# A nanobody against a Peptostreptococcus toxin-domain protein: edits at the interface

The target in this study was a Bacterial toxin 50 domain-containing protein from Peptostreptococcus, and the sequence used may be only one domain of it.

Target sequence: MNNFNNEKRKLTQLEVRQKNRSQDQGFKIDPSKTKVRDVDVKKTKDYLIQKAINDKIEETRKYIKSDECIKKIHEGKQGKHIVGHNNYDGKSYLAEEVDPQELVDAYHGTGDYKITSPNKNWVKKEFVFGKDTMEFVVDEVIREVTPTRYFSIHYSNEGTHIVPRKGPSNGKSRGNEKS

The site combined strands and loops. Target residues Phe136, Val138, Arg143, Glu144, Val145 and Thr146 lay in strands, while Val83, Tyr88, Gly90, Tyr93, Ala95, Glu96, Glu97 and Ile142 lay in loops. It therefore offered greasy valines, aromatic tyrosines, a positive arginine and several negative glutamates.

The binder was a nanobody, a single antibody domain, numbered here sequentially along the chain rather than by an antibody scheme.

Starting design: QVQLVESGGGSVQAGGSLRLSCAASGNTLNNYLVGWFRQAPGKEREGVAALDVKNDLTYYADSVKGRFTVSLDNAKNTVYLQMNSLKPEDTALYYCAATTSWRPSRVLEAETYNYWGQGTQVTVSA

Predicted structure:
Amino acid sequence: MNNFNNEKRKLTQLEVRQKNRSQDQGFKIDPSKTKVRDVDVKKTKDYLIQKAINDKIEETRKYIKSDECIKKIHEGKQGKHIVGHNNYDGKSYLAEEVDPQELVDAYHGTGDYKITSPNKNWVKKEFVFGKDTMEFVVDEVIREVTPTRYFSIHYSNEGTHIVPRKGPSNGKSRGNEKS
Amino acid sequence: QVQLVESGGGSVQAGGSLRLSCAASGNTLNNYLVGWFRQAPGKEREGVAALDVKNDLTYYADSVKGRFTVSLDNAKNTVYLQMNSLKPEDTALYYCAATTSWRPSRVLEAETYNYWGQGTQVTVSA
Repeated sequence: MNNFNNEKRKLTQLEVRQKNRSQDQGFKIDPSKTKVRDVDVKKTKDYLIQKAINDKIEETRKYIKSDECIKKIHEGKQGKHIVGHNNYDGKSYLAEEVDPQELVDAYHGTGDYKITSPNKNWVKKEFVFGKDTMEFVVDEVIREVTPTRYFSIHYSNEGTHIVPRKGPSNGKSRGNEKS
Repeated sequence: QVQLVESGGGSVQAGGSLRLSCAASGNTLNNYLVGWFRQAPGKEREGVAALDVKNDLTYYADSVKGRFTVSLDNAKNTVYLQMNSLKPEDTALYYCAATTSWRPSRVLEAETYNYWGQGTQVTVSA
């Protein structure tokens, strides 16, 4: 979850506007340019798909920032991620000094929604890097605890909760991919 | 209420392996946090690894991650520290420690622990 996705989406929006203006001018189809037209149609389709994704992302961010989105922490769900809570389930957890409500208040609407298709429902999760936060992830196989500043905000009609996350698997320290 | 006895220390060449044992008596370890600590001459005691037995959570100092593994044999009421790829810098007196009350962010801090063994020496030669 970084500015790279925002830069890519901004460029995509600009490209879609230019393509739509070109096509609105009603140019005739030349059969000798059919292969060029096929390439232009694919690029236009890809561009419109990306625009639809970007629009869905903006719609989601507006919803999260609105009063219709419940942002109050659900204590029972959050307890699954607090060592010592009756509901703790042995999974990733917050440091004892971290207030989950403060994380939601500071970071809601600032993250990545991992919307990659216009047809896919948003899974009601927001992925965030908390610059000055400390959380812990648990590897579910080897049970090793590792600190992290990545977390997700999980939204629901019953309330919201924070889930600590391992950072991008292709992040700066581990992958071949750049973040 | 729990007594801890370490064993398995010794001398080994760099790159070698040792397994330390922490045998507990007087109580089962099922509600304990068990930690491994080490102290080299002239240095402060430092946390190496810890095991939250109830929640099955393991913790490692950055200096030993990927080389050391903590585990429990429930039938023997014994915690192990498997030490692989040993370096001369791992030379120290190793202690096992346990507690029933702790803050989750402080599991590698010696002040967290109430019960201590007497230690076992590990020496890694170049």

Two of its loops did most of the work. In CDR2, Asn55, Asp56, Leu57, Thr58 and Tyr59 lay along the target's Arg143-Val145 strand and nearby tyrosines, and framework residue Tyr60 sat against target Glu144. In CDR3, Arg103, Pro104 and Ser105 gathered around target Glu96. Structures and outcomes alike were computed, never measured, so whether any of these designs really binds is unknown.

Each mutant was built on the current lead, which at first was the starting design.

## Trial 1: p.Asn55Leu/p.Leu57Tyr/p.Thr58Lys

The first mutant carried p.Asn55Leu/p.Leu57Tyr/p.Thr58Lys, three edits in CDR2. It scored far below the current lead, which stayed in place. In the lead, binder Asn55 touched target Tyr88 and made a backbone hydrogen bond to Arg143. Leu57 nestled among Tyr88, Val138 and Val145, and Thr58 paired backbone to backbone with Arg143 and Val145, its side chain also bonding to the backbone of Arg143 and Glu144. The model could not place any of the three replacements reliably. One likely contributor was Lys58, which brought a positive charge near the target's positive Arg143, but the edits were never separated.

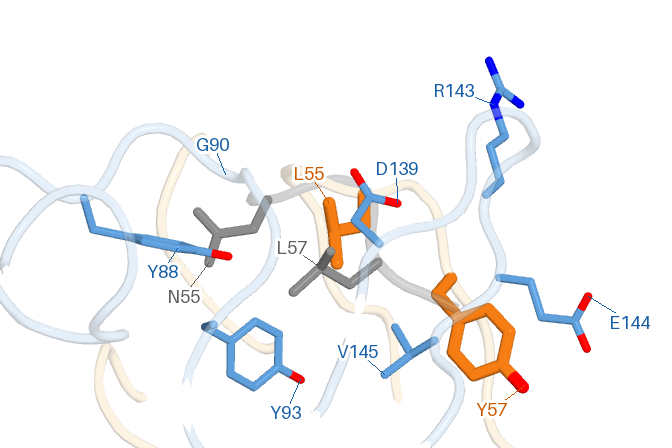
With the old side chains in gray, the new ones in orange and the target in blue, this close-up shows p.Asn55Leu and p.Leu57Tyr near target residues Tyr88, Tyr93, Arg143 and Val145. The close-ups each come from a single predicted structure, whose polar contacts are dashed; some don't hold up in repeat predictions, and the text doesn't count them.

## Trial 2: p.Asn55Gly/p.Leu57Tyr

Next came p.Asn55Gly/p.Leu57Tyr. The pair was computed to be strongly unfavorable, and the lead did not change. Asn55 had rested on target Tyr88, and Leu57 had filled a greasy patch formed by Tyr88, Val138 and Val145. Neither new residue settled into a dependable position. Glycine has no side chain to offer Tyr88, which may have contributed, though the larger, more polar tyrosine at 57 could equally have been responsible.

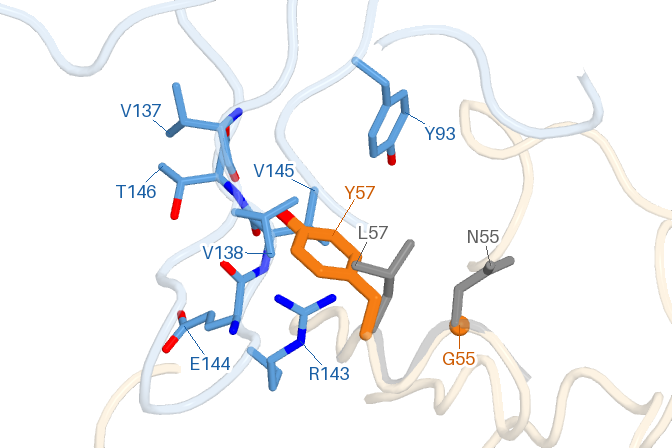
Close-up of p.Asn55Gly and p.Leu57Tyr, laid onto the earlier design's pose, with target residues Tyr93, Val138, Arg143 and Val145.

## Trial 3: p.Asp56Gln/p.Ser105Gly

This mutant, p.Asp56Gln/p.Ser105Gly, edited both loops at once. Its score fell far below that of the current lead, so neither edit was kept. Binder Asp56 had formed a salt bridge with target Arg143, alongside a backbone hydrogen bond. Ser105 had bonded to target Glu96 through both backbone and side chain, and had also touched Phe136. Those contacts could no longer be modelled with confidence. Glycine lacks serine's hydroxyl group, so a lost side-chain bond to Glu96 was a plausible part of the drop.

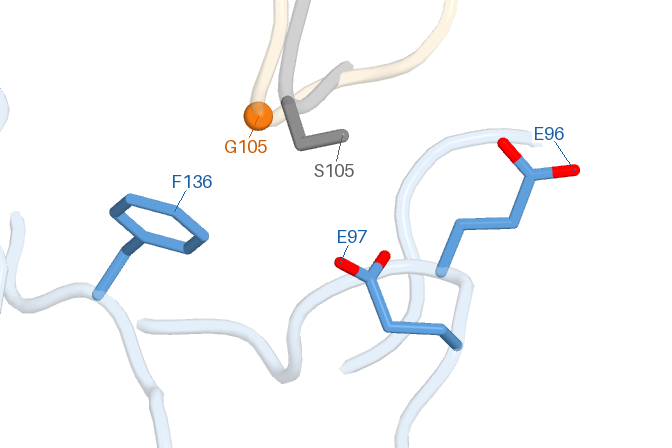
Close-up of p.Ser105Gly with target residues Glu96, Glu97 and Phe136.

## Trial 4: p.Asp56Gln/p.Leu57Gly

Here the edits were p.Asp56Gln/p.Leu57Gly, neighbors in CDR2. Together they were computed to be highly unfavorable, leaving the lead as it was. The original aspartate had paired its charge with target Arg143, and the original leucine had lain against Tyr88, Val138 and Val145. Neither position kept a trustworthy placement. Glycine at 57 removed the whole greasy side chain, probably at a cost to that nonpolar patch, but the glutamine's share is unknown.

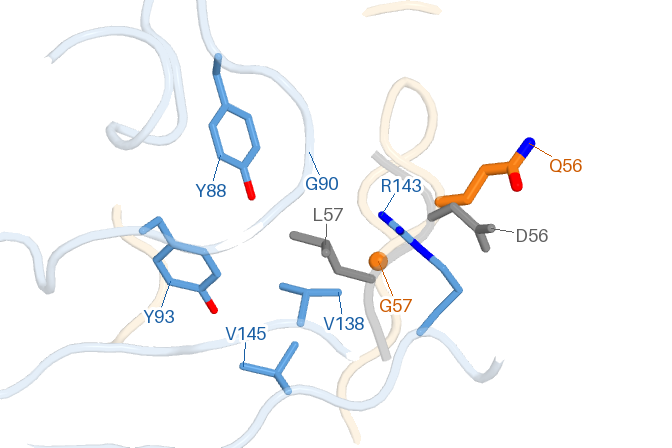
Close-up of p.Asp56Gln and p.Leu57Gly with target residues Tyr88, Tyr93, Val138, Arg143 and Val145.

## Trial 5: p.Asn55Asp/p.Asp56Gly/p.Pro104Lys

The fifth mutant combined p.Asn55Asp/p.Asp56Gly/p.Pro104Lys. Far below the current lead is where it scored, and nothing was carried forward. Asn55 and Asp56 had both engaged target Arg143, while Pro104, over in CDR3, had sat against Val83, Tyr93 and Glu96. The prediction lost its grip on all three positions. Lysine is long and charged where proline was compact and nonpolar, so it may have suited Val83 and Tyr93 poorly. The trial could not tell that effect from those of the other two edits.

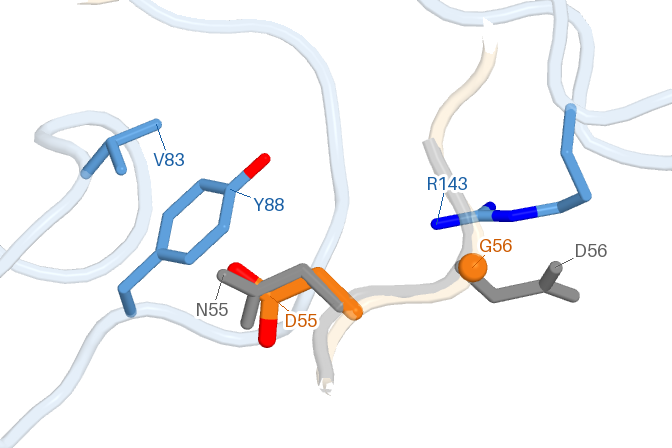
Close-up of p.Asn55Asp and p.Asp56Gly, laid onto the earlier design's pose, with target residues Val83, Tyr88 and Arg143.

## Trial 6: p.Leu57Ile/p.Pro104Ile/p.Ser105Thr

These three edits, p.Leu57Ile/p.Pro104Ile/p.Ser105Thr, looked gentle on paper. Even so, the mutant scored far lower than the lead, which was retained. Leu57 had covered target Tyr88, Val138 and Val145; Pro104 had met Val83, Tyr93 and Glu96; Ser105 had bonded to Glu96. Isoleucine is still greasy and threonine still has a hydroxyl, so broad chemical type does not account for the result. With no reliable new contacts to compare, the cause stayed open.

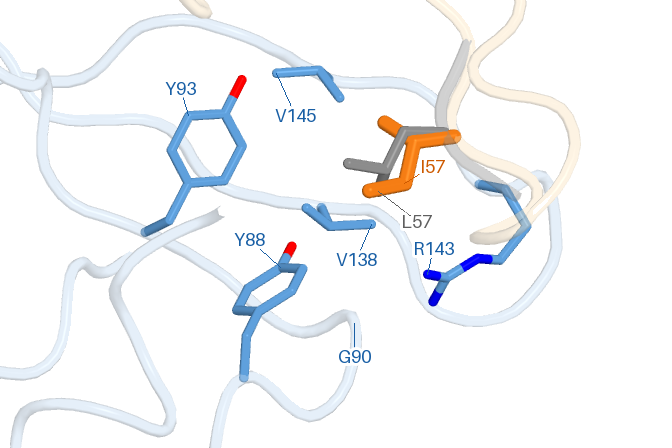
Close-up of p.Leu57Ile, laid onto the earlier design's pose, with target residues Tyr88, Tyr93, Val138, Arg143 and Val145.

## Trial 7: p.Arg103Gln/p.Ser105Asn

Attention moved to CDR3 alone with p.Arg103Gln/p.Ser105Asn. The mutant was computed to be very unfavorable, and the current lead held. Both original residues had worked on target Glu96: Arg103 lay against it, and Ser105 hydrogen-bonded to it. Neither replacement was positioned convincingly. Glutamine is neutral, so losing arginine's positive charge beside a negative glutamate may have hurt, although the asparagine could also have played a part.

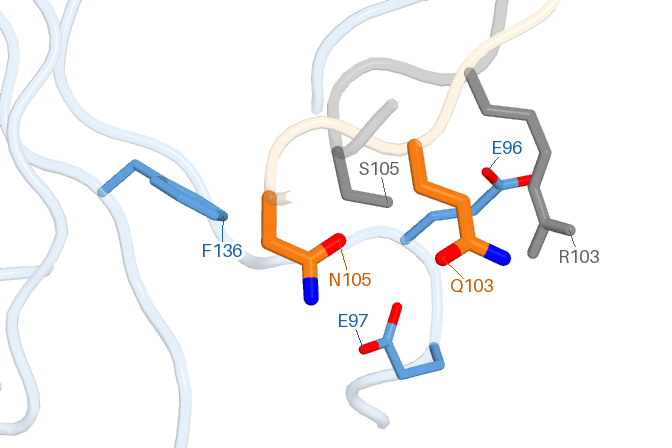
Close-up of p.Arg103Gln and p.Ser105Asn with target residues Glu96, Glu97 and Phe136.

## Trial 8: p.Asn55Gly/p.Thr58Leu/p.Ser105Gly

With p.Asn55Gly/p.Thr58Leu/p.Ser105Gly, both loops changed again. The score dropped far below the lead's, and all three edits were set aside. Before the change, Asn55 had touched target Tyr88, Thr58 had paired with the Arg143-Val145 strand, and Ser105 had held Glu96 and touched Phe136. Afterward, the model gave no dependable account of these positions. Two of the edits were to glycine, and the loss of two contacting side chains at once was a reasonable suspect. The leucine could not be judged separately.

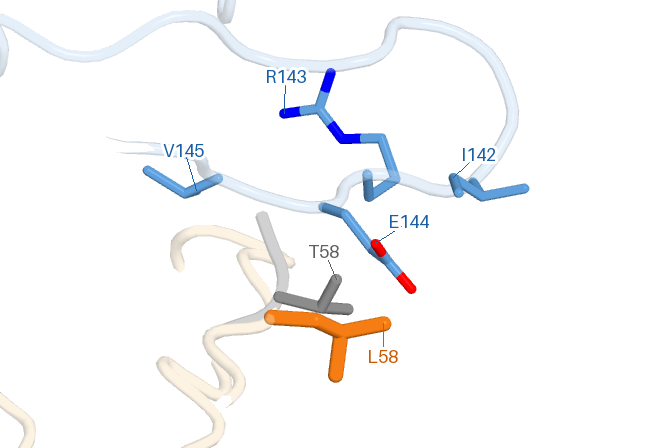
Close-up of p.Thr58Leu with target residues Ile142, Arg143, Glu144 and Val145.

## Trial 9: p.Leu57Gln/p.Thr58Trp/p.Pro104Ala

The ninth mutant bore p.Leu57Gln/p.Thr58Trp/p.Pro104Ala. It was computed to be far less favorable than the current lead, which therefore remained. Leu57 had been buried against target Tyr88, Val138 and Val145, Thr58 had bonded along the neighboring strand, and Pro104 had met Val83, Tyr93 and Glu96. The new residues found no settled place. Glutamine is polar, which probably fits poorly beside two valines, but tryptophan's bulk and alanine's small size were changed in the same step.

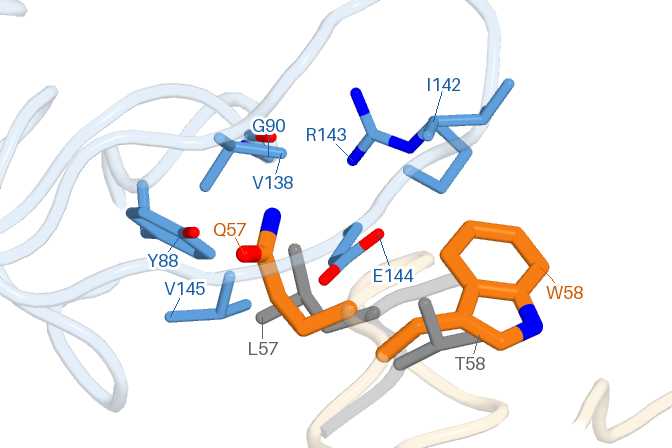
Close-up of p.Leu57Gln and p.Thr58Trp, laid onto the earlier design's pose, with target residues Tyr88, Val138, Arg143, Glu144 and Val145.

## Trial 10: p.Asp56Glu/p.Arg103Val/p.Pro104Ser

In p.Asp56Glu/p.Arg103Val/p.Pro104Ser, one edit kept its charge and another gave it up. The outcome was a score far beneath the lead's, with no change carried forward. Asp56 had formed its salt bridge with target Arg143, while Arg103 and Pro104 had both rested on Glu96. None of the substitutes could be located with assurance. Valine carries no charge to attract Glu96, a possible reason for the loss, though not one the trial isolated.

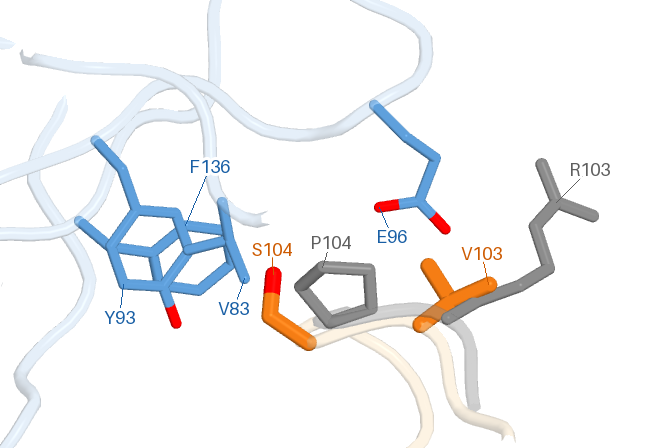
Close-up of p.Arg103Val and p.Pro104Ser, laid onto the earlier design's pose, with target residues Val83, Tyr93, Glu96 and Phe136.

## Trial 11: p.Leu57Pro/p.Thr58Pro

Two adjacent prolines, p.Leu57Pro/p.Thr58Pro, made up the next mutant. They were computed to be severely unfavorable, and the lead stood. Leu57 had supplied greasy contact with target Tyr88, Val138 and Val145. Thr58 had paired its backbone with that of Arg143 and Val145. Those interactions were no longer modelled reliably. Proline stiffens the chain, so the strand-like pairing may have been disturbed, but one proline might have sufficed.

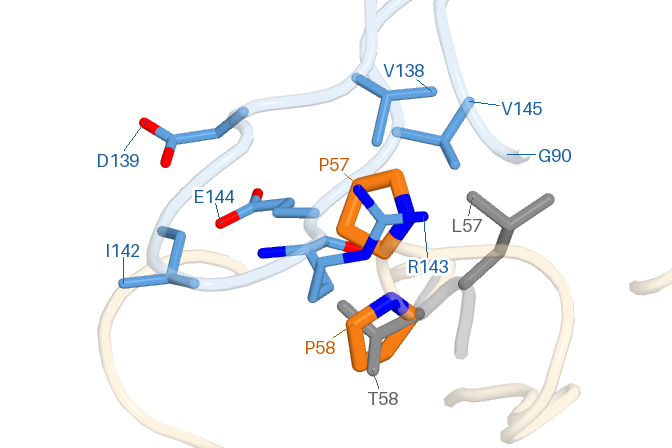
Close-up of p.Leu57Pro and p.Thr58Pro, laid onto the earlier design's pose, with target residues Val138, Ile142, Arg143, Glu144 and Val145.

## Trial 12: p.Asp56Arg/p.Leu57Ile

This time the edits were p.Asp56Arg/p.Leu57Ile. The mutant landed far below the current lead, and both were dropped. Asp56 had been the negative partner of target Arg143, next to Leu57 in its patch of Tyr88, Val138 and Val145. The model could not hold either replacement in a firm position. Arginine reversed the charge, setting positive near positive, and repulsion probably contributed. The isoleucine's effect remained unresolved.

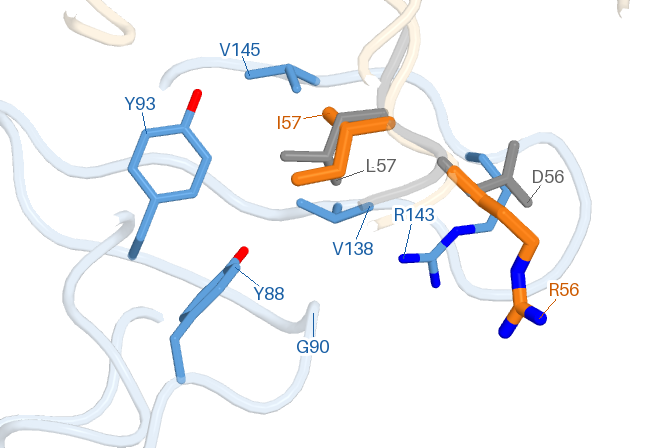
Close-up of p.Asp56Arg and p.Leu57Ile with target residues Tyr88, Tyr93, Val138, Arg143 and Val145.

## Trial 13: p.Asp56Ser/p.Leu57Phe/p.Ser105Ile

The mutant p.Asp56Ser/p.Leu57Phe/p.Ser105Ile touched three contact positions. It was computed to be markedly worse than the lead, which went on unchanged. Asp56 had bridged to target Arg143, Leu57 had covered Tyr88, Val138 and Val145, and Ser105 had bonded to Glu96 while touching Phe136. No replacement took up a credible position. Isoleucine cannot make serine's side-chain hydrogen bond, which may explain part of the loss; how much is unknown.

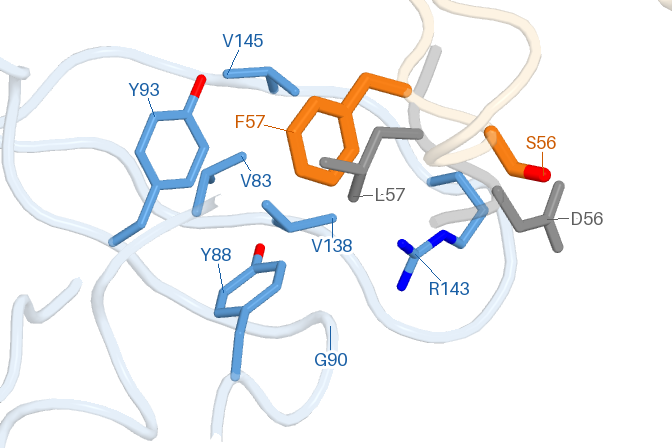
Close-up of p.Asp56Ser and p.Leu57Phe with target residues Tyr88, Tyr93, Val138, Arg143 and Val145.

## Trial 14: p.Asp56Trp/p.Pro104Ile

Then came p.Asp56Trp/p.Pro104Ile, one edit in each loop. Again the score was far under that of the current lead, and neither was adopted. Asp56 had met target Arg143 through charge and backbone, and Pro104 had met Val83, Tyr93 and Glu96. Both sites became uncertain in the model. Tryptophan is much larger than aspartate and may simply have been too bulky there, yet the isoleucine could not be ruled out.

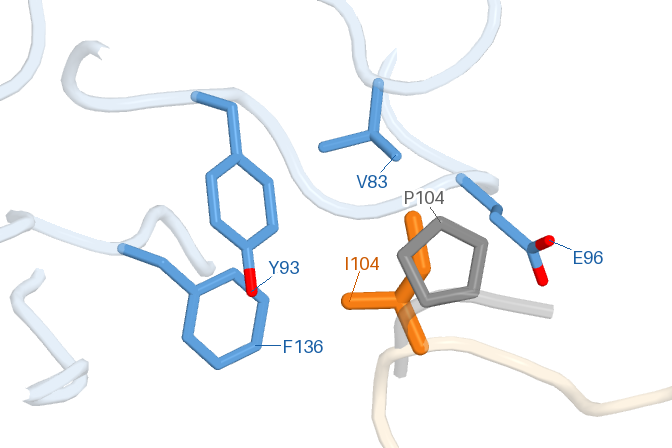
Close-up of p.Pro104Ile with target residues Val83, Tyr93, Glu96 and Phe136.

## Trial 15: p.Arg103Asp/p.Pro104Leu

Two CDR3 neighbors changed in p.Arg103Asp/p.Pro104Leu. The combination was computed to be deeply unfavorable, so the lead survived intact. Arg103 had lain against target Glu96, and Pro104 had touched the same glutamate as well as Val83 and Tyr93. Neither new residue was placed with any certainty. Aspartate put a negative charge near negative Glu96, and repulsion was a sensible suspicion, with the leucine's role unsettled.

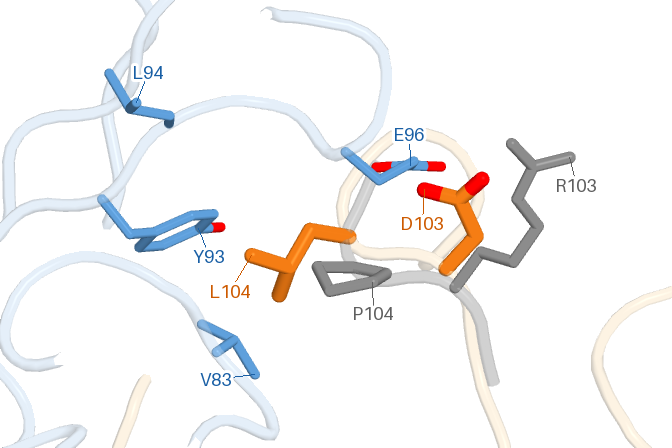
Close-up of p.Arg103Asp and p.Pro104Leu, laid onto the earlier design's pose, with target residues Val83, Tyr93, Leu94 and Glu96.

## Trial 16: p.Thr100Ser/p.Arg106Ile

The edits p.Thr100Ser/p.Arg106Ile fell in CDR3, outside its main contacts. This mutant scored above the current lead and replaced it, so both edits were carried forward. Thr100 had made no steady contact with the target, and neither did Ser100. Arg106 had only a marginal contact with target Glu96, and Ile106 had none that lasted. The contacts therefore do not explain the gain, and the two edits were not tested apart.

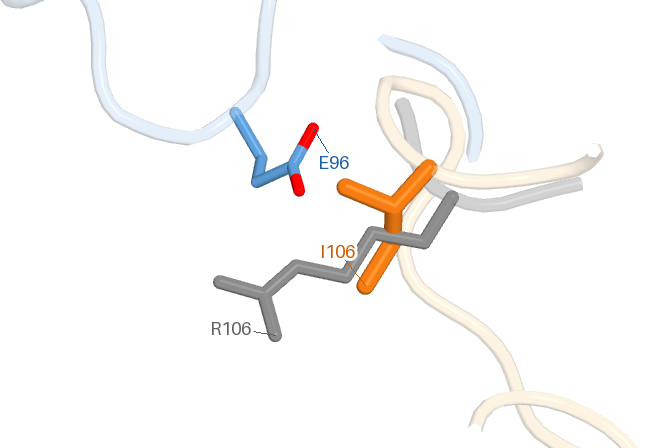
Close-up of p.Arg106Ile with target residue Glu96.

## Trial 17: p.Asp56Gly/p.Thr58Leu/p.Ser101Asn

On that new lead, the next mutant added p.Asp56Gly/p.Thr58Leu/p.Ser101Asn. It was computed to be more favorable still, and became the lead in turn. Gly56 gave up the salt bridge with target Arg143 but kept its backbone hydrogen bond there. Leu58 kept the backbone pairing with Arg143 and Val145, lost threonine's side-chain bond to the backbone of Arg143, and gained side-chain contact with Arg143 and Glu144. Position 101 had no steady contact before or after. Leucine's larger nonpolar side chain may have helped, but the three edits arrived together.

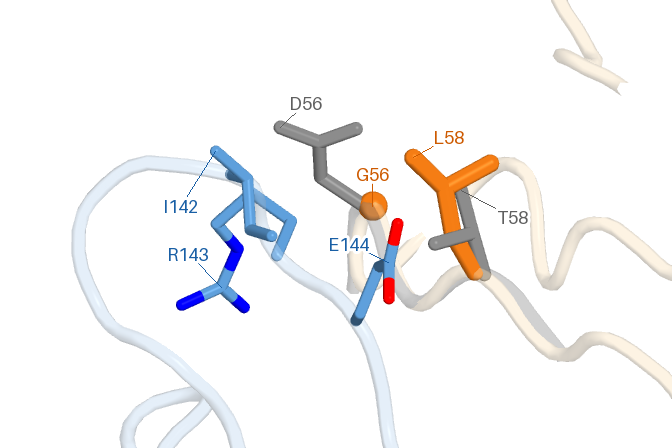
Close-up of p.Asp56Gly and p.Thr58Leu with target residues Ile142, Arg143 and Glu144.

## The overall best design

The mutant from Trial 17 finished as the best overall, scoring far above the starting design. It carried p.Asp56Gly/p.Thr58Leu/p.Thr100Ser/p.Ser101Asn/p.Arg106Ile, and its interface was predicted with moderate confidence.

Final design: QVQLVESGGGSVQAGGSLRLSCAASGNTLNNYLVGWFRQAPGKEREGVAALDVKNGLLYYADSVKGRFTVSLDNAKNTVYLQMNSLKPEDTALYYCAATSNWRPSIVLEAETYNYWGQGTQVTVSA

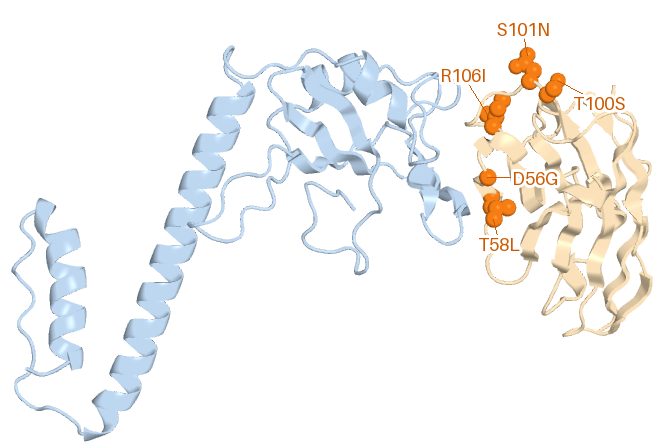
The whole final complex, with the target in pale blue, the binder in pale orange, and the side chains that differ from the start as orange spheres.

## What this target wants from a binder

The predictions favored a CDR2 that runs along the target's Arg143-Val145 strand. Position 55 did best as asparagine, touching target Tyr88 and bonding to Arg143 through its backbone; mutants with leucine, glycine or aspartate there all scored far lower. Position 57 favored leucine against Val138 and Val145, and no substitute, greasy or polar, appeared in an improved design.

Position 56 was more forgiving than its salt bridge suggested. Glycine was accepted in the best design, although it had also appeared in a poor combination. Position 58 favored backbone pairing plus a side chain such as leucine, with the same caveat; lysine, tryptophan and proline appeared only in mutants that scored far lower. Tyr59, bonded to target Tyr93 and resting on Val145, and Tyr60, against Glu144, were never edited, so their importance is inferred from contacts alone.

In CDR3, the predictions favored a positive arginine at 103, which formed a salt bridge with target Glu96 in the final model. They also favored a compact proline at 104 near Val83 and Tyr93, and a small, hydrogen-bonding serine at 105 beside Glu96. Every mutant altered at these three positions scored far lower, but always with other edits present.

The main things to avoid, then, are a neutral or negative residue at 103, a positive one at 56 or 58, and casual swaps at 55, 57, 104 or 105, even conservative ones. Positions 100, 101 and 106 lay outside the steady contacts, and edits there accompanied both gains for reasons the contacts do not reveal. Since nearly every edit was tried in company, single-edit tests would be the clearest next step.